# Designing a minibinder for an MnmC-like methyltransferase domain

The target is the MnmC-like methyltransferase domain-containing protein from Niabella.

Target sequence: MEKKNPVIITTADGSHSVSLGNTGITFHSVFGAYTESQHIFIEAGLRHYLANRPVKELSVFEMGFGTGLNAFLSAIQAGTLKIRIRYIALDLFPLEEAVFRELNYGRQLGAETLYRLLMQAAWGQPVAINDFFILEKQQADLLRWQSQASFDLCFFDAFAPEDQPELWTEQVFVQLKERLKKGGVLTTYCSKSVVRKALMQAGFKVEKLKGPPGKREILRATASP

Starting binder sequence: SVRDLIRAMVNDPDIDPEMREQLRYHYPDVDDEPDEDNEFTEEEEADFYDFLRELQEIIEANR

This is the structural model for those sequences.
């Protein structure tokens, strides 16, 4: 889906998000972009996984690079925890520099250089952002994506099923599960019943977890041992 | 029910398009069939009206 007429908005926790012009589709919760990403992907995903499997190297796949917020928070975690993260992210329509230059995540968290390096990193190749974080951004359609990579975590942050229904299918989730290591974890903001059932039919064990402010529930899916 | 209200608002062309999209984002399960797993509790119903008021303020502040 093309990201047309992006406008920066301020969410309730002071962090920015992006809204698409006439559609009103937003990249993050208006109740707090930082708060949402921290809750769903860092706490429910990354930190949950590490609590049961203390490792020095972690591999993450993200569908929906967007503003780079999830990658940015993951890079902060990598440095804080002294673990190495290899992060691969897909997005079919990358944000332009004129837009992401104005986003305030770096200022808000006191890590402006880190955010700038992540967003300016070249697409289509792995880039060592620092000693703890390697980022590979790929401009690709998940439906045609071919990778031999295996992952510990998947951050599924695509636009909603109403906007990109083709990405939220059992078939897609089967392919993602095949790339997840045993016990690997997928998290997503969308708790819609059809999504939960597609994850279950793909073979995940699915939990409904309490959501961040403004959202009742999120989903965490674990690839069976 | 609150679920019916959200569904009606999302489909009402007189409602602000930004409001409608935010409702879809925050209540993505509004079109799900009702069952024990997705019913709103009384607390969640009360929380929805507070959510709606706050959402209107956020949207207006970003105009």

All structures and binding effects described here are computed predictions, not measurements.

## The binder's central loop

The first mutant changes P to D at position 28 and F to V at position 40, and predicted affinity rises. The starting binder has no reliable placement on the target, whereas this one docks. Binder D28 hydrogen-bonds to target S191 and K192 and forms a salt bridge with target K215, while V40, in the same binder loop, just grazes target R216. A carboxylate plausibly suits this polar, basic patch better than proline, though neither substitution is tested alone. This becomes the working design.

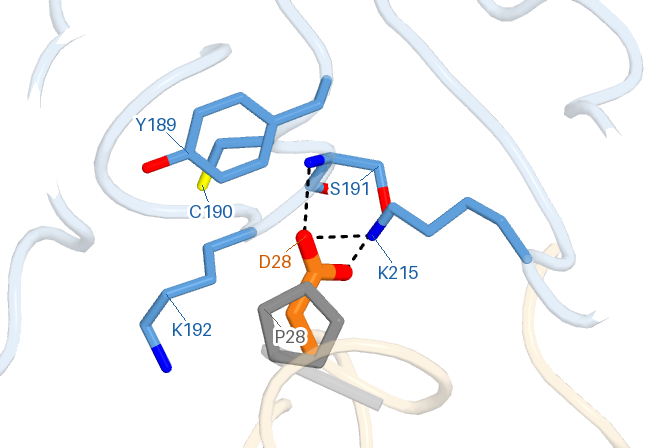
P to D at position 28 beside target S191, K192 and K215, with the old side chain gray, the new one orange and target residues blue. Dashes in these pictures mark polar contacts in a single prediction; the text counts only contacts that most of the models share.

Next come E to A at position 21, H to Y at 26, D to S at 28 and Q to E at 56. Predicted affinity is essentially unchanged. Binder S28 gives up the bonds to target S191 and K215, and A21 only brushes target G24. Binder Y26 shifts toward target K215 and R216, and position 56 stays clear of the target. New interactions, including a salt bridge from binder D37 to target R196, may offset the losses. The working design stays.

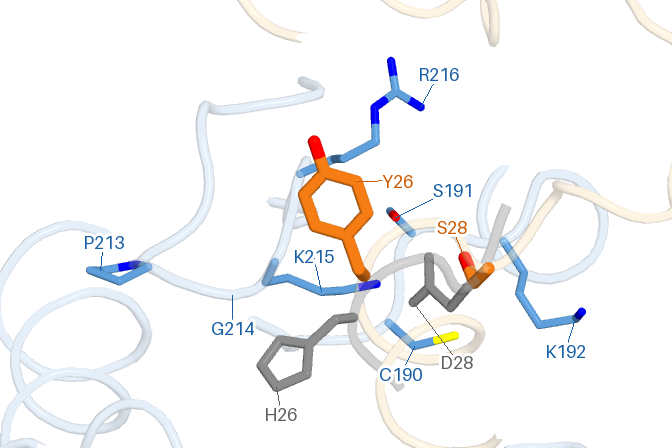
D to S at position 28 and H to Y at 26, with target S191, K192 and G214 to R216.

## The helices facing target F31 and G24

With E to I at position 39, E to R at 54 and L to F at 55, the binder is predicted to bind more weakly. Positions 54 and 55, in its third helix, touch target F31 both before and after. In the loop, binder I39 loses the backbone hydrogen bond that E39 makes to target R216. A side chain can influence where its backbone sits, so this may contribute, but the individual effects are unresolved. The mutant is dropped.

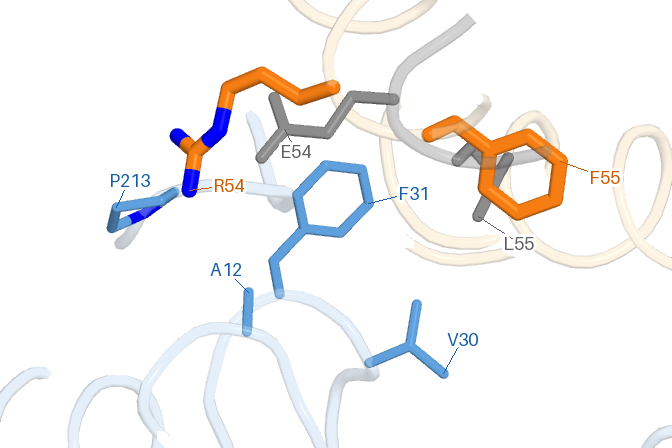
E to R at position 54 and L to F at 55, near target V30 and F31.

Changing E to L at position 18 and Y to Q at 27, both in the second helix, leaves predicted affinity about level. Binder L18 trades contact with target G24 for glancing contacts with G24, T26 and V30. Binder Q27 lies against target R216 as the tyrosine does, suggesting that the ring is dispensable here. Neither substitution is adopted.

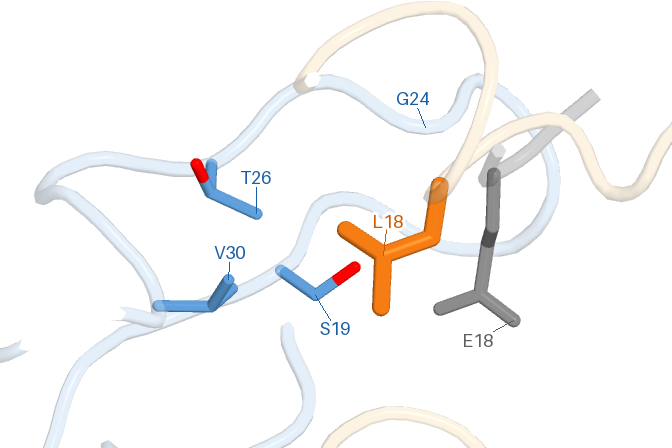
E to L at position 18, near target G24, T26 and V30.

When E to L at position 18 is paired instead with E to H at 21, the mutant is predicted to bind more tightly. Binder E21 sits near target D163, a like charge. Histidine removes that repulsion, keeps contact with target G24 and I25, and hydrogen-bonds to the G24 backbone. Binder H26 also gains a bond to the backbone of target K215. Since L18 again makes only light contact, H21 is the likelier contributor. Both enter the working design.

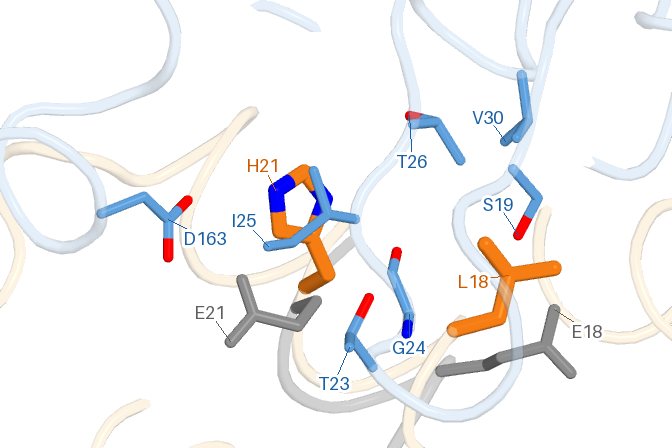
E to H at position 21 and E to L at 18, with target G24, I25 and D163.

The substitutions Y to F at position 49 and E to R at 54 make no appreciable difference to predicted binding. Binder position 49 has no lasting target contact with either ring, and R54 loses the contact that E54 has with target F31. The working design is unchanged.

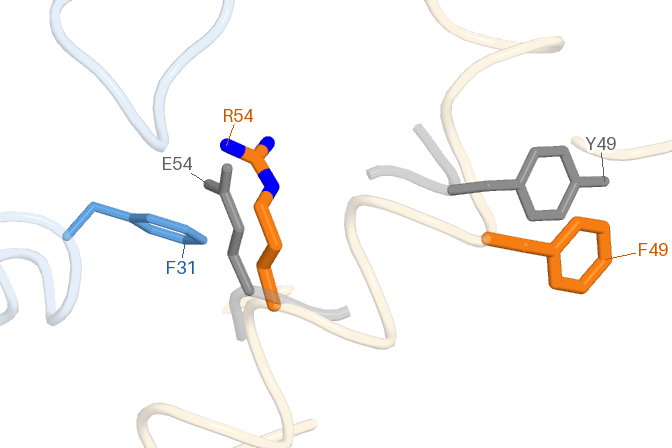
E to R at position 54 and Y to F at 49, with target F31.

Predicted affinity falls with H to L at position 21 and F to R at 51. Binder L21 still meets target G24 and I25, but its side chain cannot hydrogen-bond. Binder R51 keeps the phenylalanine's neighbors, target F31 and G214, and adds P213, yet brings a charge to a largely nonpolar spot. Binder H26 also loses its hold on target K215. Either substitution could be responsible, and neither is kept.

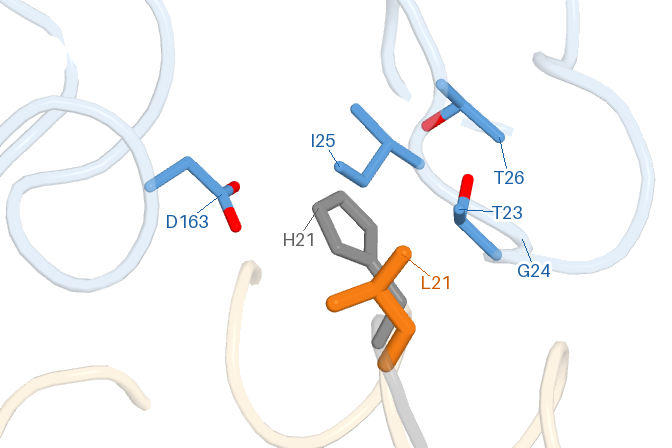
H to L at position 21, near target G24, I25 and D163.

## Around target R216 and the T10 strand

The next mutant combines V to L at position 40, Y to F at 49 and E to R at 54, and is predicted to bind better. The latter pair has already proved neutral on the same working design, which points to position 40. Binder L40 rests against target R216 where valine hardly reaches, probably because its extra length meets more of the arginine's side chain. Binder F49 stays off the interface, and R54 this time touches target F31. All three are carried forward.

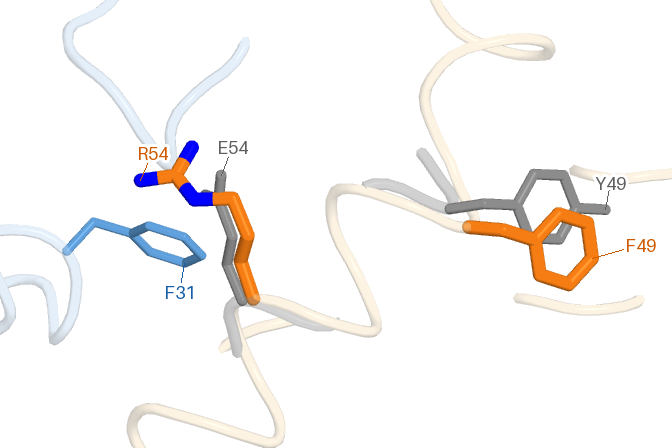
E to R at position 54 and Y to F at 49, shown with target F31.

Putting H to E at position 21 together with I to Y at 58 makes predicted affinity fall sharply. Binder I58 fits against target A12, V30 and F31. Tyrosine gains a hydrogen bond to the target T10 backbone but leaves A12 and F31, and binder N62 loses target I9. Binder E21 keeps the contacts with target G24 and I25, while restoring an acid that earlier lay near D163. The new bond apparently cannot make up for these changes, and the mutant is set aside.

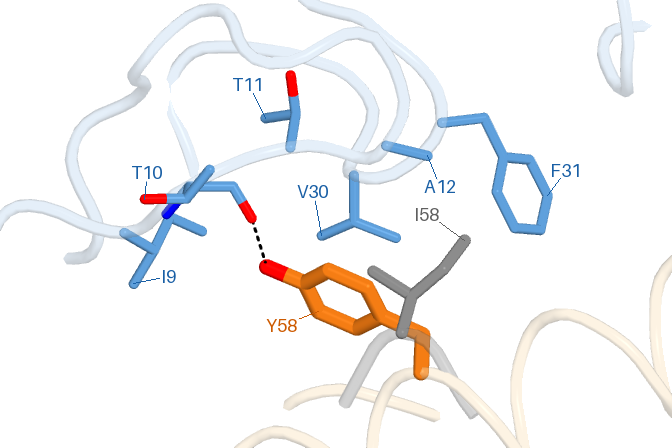
I to Y at position 58, among target T10, A12, V30 and F31.

## The target loop from G214 to R216

With Y to A at position 25 and H to L at 26, the design is predicted to bind worse. Binder Y25 hydrogen-bonds to target E36 and lies against Y189 and K215, whereas alanine retains only a backbone bond to K215. Binder H26 bonds to the backbone of target G214, K215 and R216, whereas leucine merely touches G214. Both packing and polar contacts are lost, so the cost cannot be assigned to one position. The working design stands.

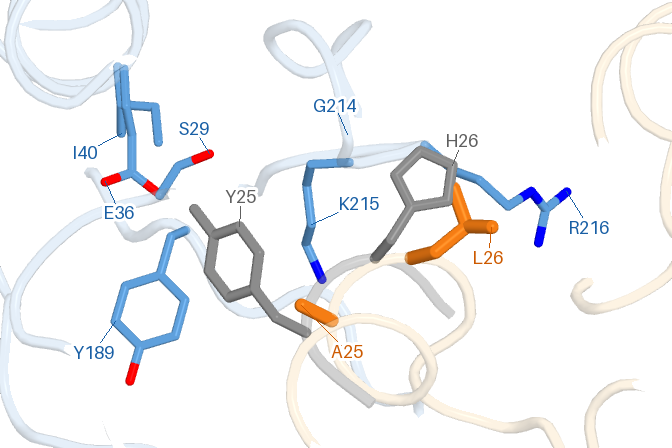
Y to A at position 25 and H to L at 26, with target E36, Y189 and G214 to R216.

Another mutant carries Y to F at position 25, D to G at 29, D to T at 35 and L to I at 55. Its predicted affinity rises. Binder F25 loses the bond to target E36 but keeps Y189 and K215 and adds S29, suggesting that the ring matters more than the hydroxyl. Binder G29 makes a backbone hydrogen bond to target S191, perhaps helped by glycine's flexibility. Binder T35 loses the aspartate's faint contacts, and I55 remains against target F31.

Although not substituted, binder Q22 switches its hydrogen bonding from target T26 to S29 and the G214 backbone, and now touches F31. The four substitutions share the credit and join the working design.

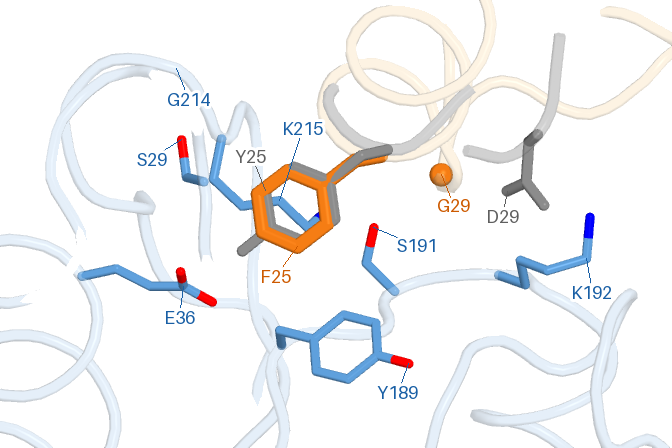
Y to F at position 25 and D to G at 29, with target S29, Y189, S191 and K215.

## The surface from target S29 to F31

For Q to F at position 22, E to L at 44, F to W at 51 and R to Y at 54, predicted binding is far weaker. The binder no longer docks reliably, so there are no new contacts to read. Phenylalanine cannot replace the hydrogen bonds from binder Q22 to target S29, V30 and G214, nor leucine the salt bridge from binder E44 to target R216. The new rings at 51 and 54 might also crowd target F31. The mutant is discarded.

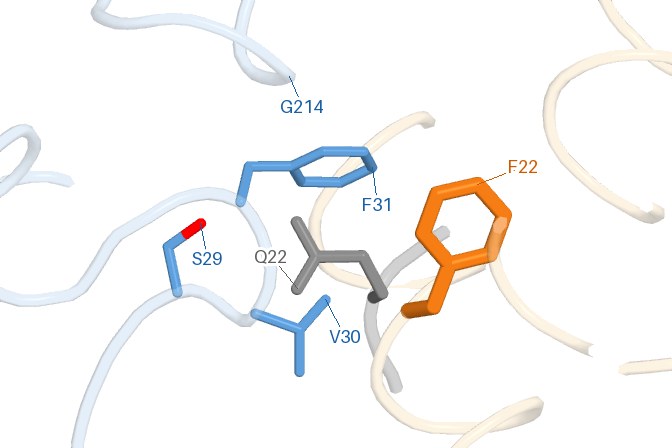
Q to F at position 22, beside target S29, V30, F31 and G214.

Predicted affinity drops steeply with V to W at position 30, E to Y at 44 and R to F at 54. Binder W30 leaves target R216 and only skims K192, while Y44 touches R216 without the salt bridge. Binder F54 extends its contact from target F31 to A12 and V30, but binder Q22 loses S29, V30 and F31. Added nonpolar contact seems a poor trade for these interactions, and none of the substitutions is retained.

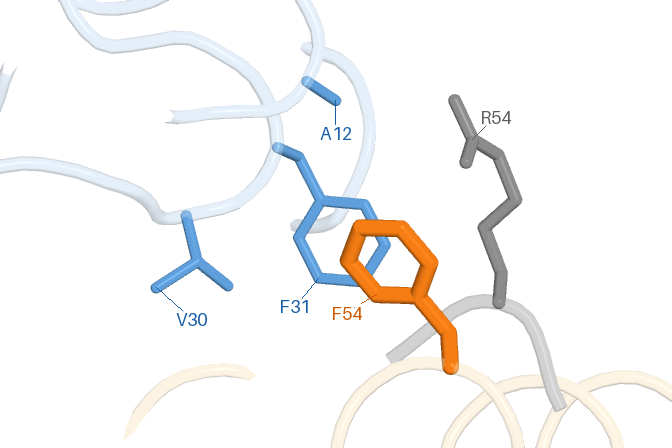
R to F at position 54, near target A12, V30 and F31.

A mutant with Y to Q at position 27, G to A at 29, I to L at 58 and N to H at 62 is predicted to bind much more weakly. No dependable docking emerges, so the cause is uncertain. Q27 was tolerated in an earlier design. Alanine may restrict the binder loop where G29 bonds to target S191, leucine may fit target A12, V30 and F31 less well than I58, and histidine may disturb the bond from binder N62 to target T10. The working design is kept.

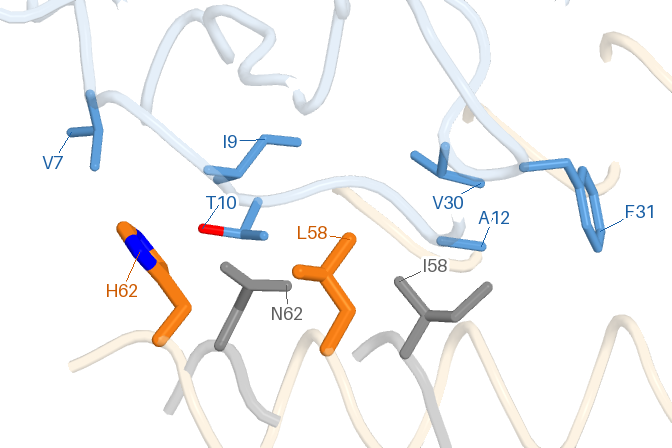
I to L at position 58 and N to H at 62, with target I9, T10, A12, V30 and F31.

Substituting L to A at position 18, L to M at 40 and R to Q at 54 brings a large fall in predicted affinity. Binder A18 scarcely reaches target G24, M40 has no stable contact with R216, and Q54 still touches F31. Binder Q22 again leaves target S29 for T26. The loss at position 40 fits the earlier benefit of leucine, though it is not isolated here. This mutant is not adopted.

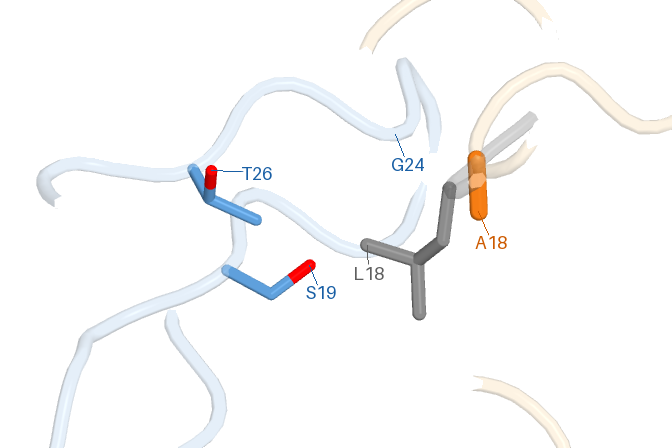
L to A at position 18, near target S19, G24 and T26.

## The whole interface

The best design is the one formed by adding F25, G29, T35 and I55. It docks with confidence and is predicted to bind far better than the starting binder.

Its sequence: SVRDLIRAMVNDPDIDPLMRHQLRFHYDGVDDEPTEDNELTEEEEADFFDFLRRIQEIIEANR

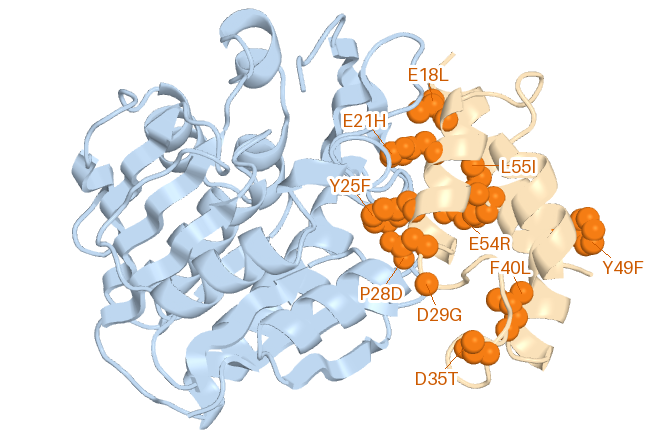
The complex, with the target pale blue, the binder pale orange and side chains that differ from the start as orange spheres.

The predictions favor a binder that surrounds the target's G214 to R216 loop. This takes an aromatic ring at binder position 25, a hydrogen-bonding histidine at 26, leucine at 40 and an acid at 44 to pair with R216. Near target S191, they favor aspartate at binder position 28 and glycine at 29, although serine at 28 is tolerated in one combination. Binder D37 adds a salt bridge to target R196.

Around target F31, the favored binder side chains are nonpolar F51, I55 and I58, with Q22 and N62 supplying hydrogen bonds nearby. Binder H21 suits the target's G24 loop, where an acid risks repulsion from D163.

The changes to avoid, on these predictions, are shrinking position 25, removing the polar groups at 22, 26 or 44, and introducing bulky rings at 30, 54 or 58. Each appears only alongside other substitutions, so these cautions are inferences about positions rather than isolated effects.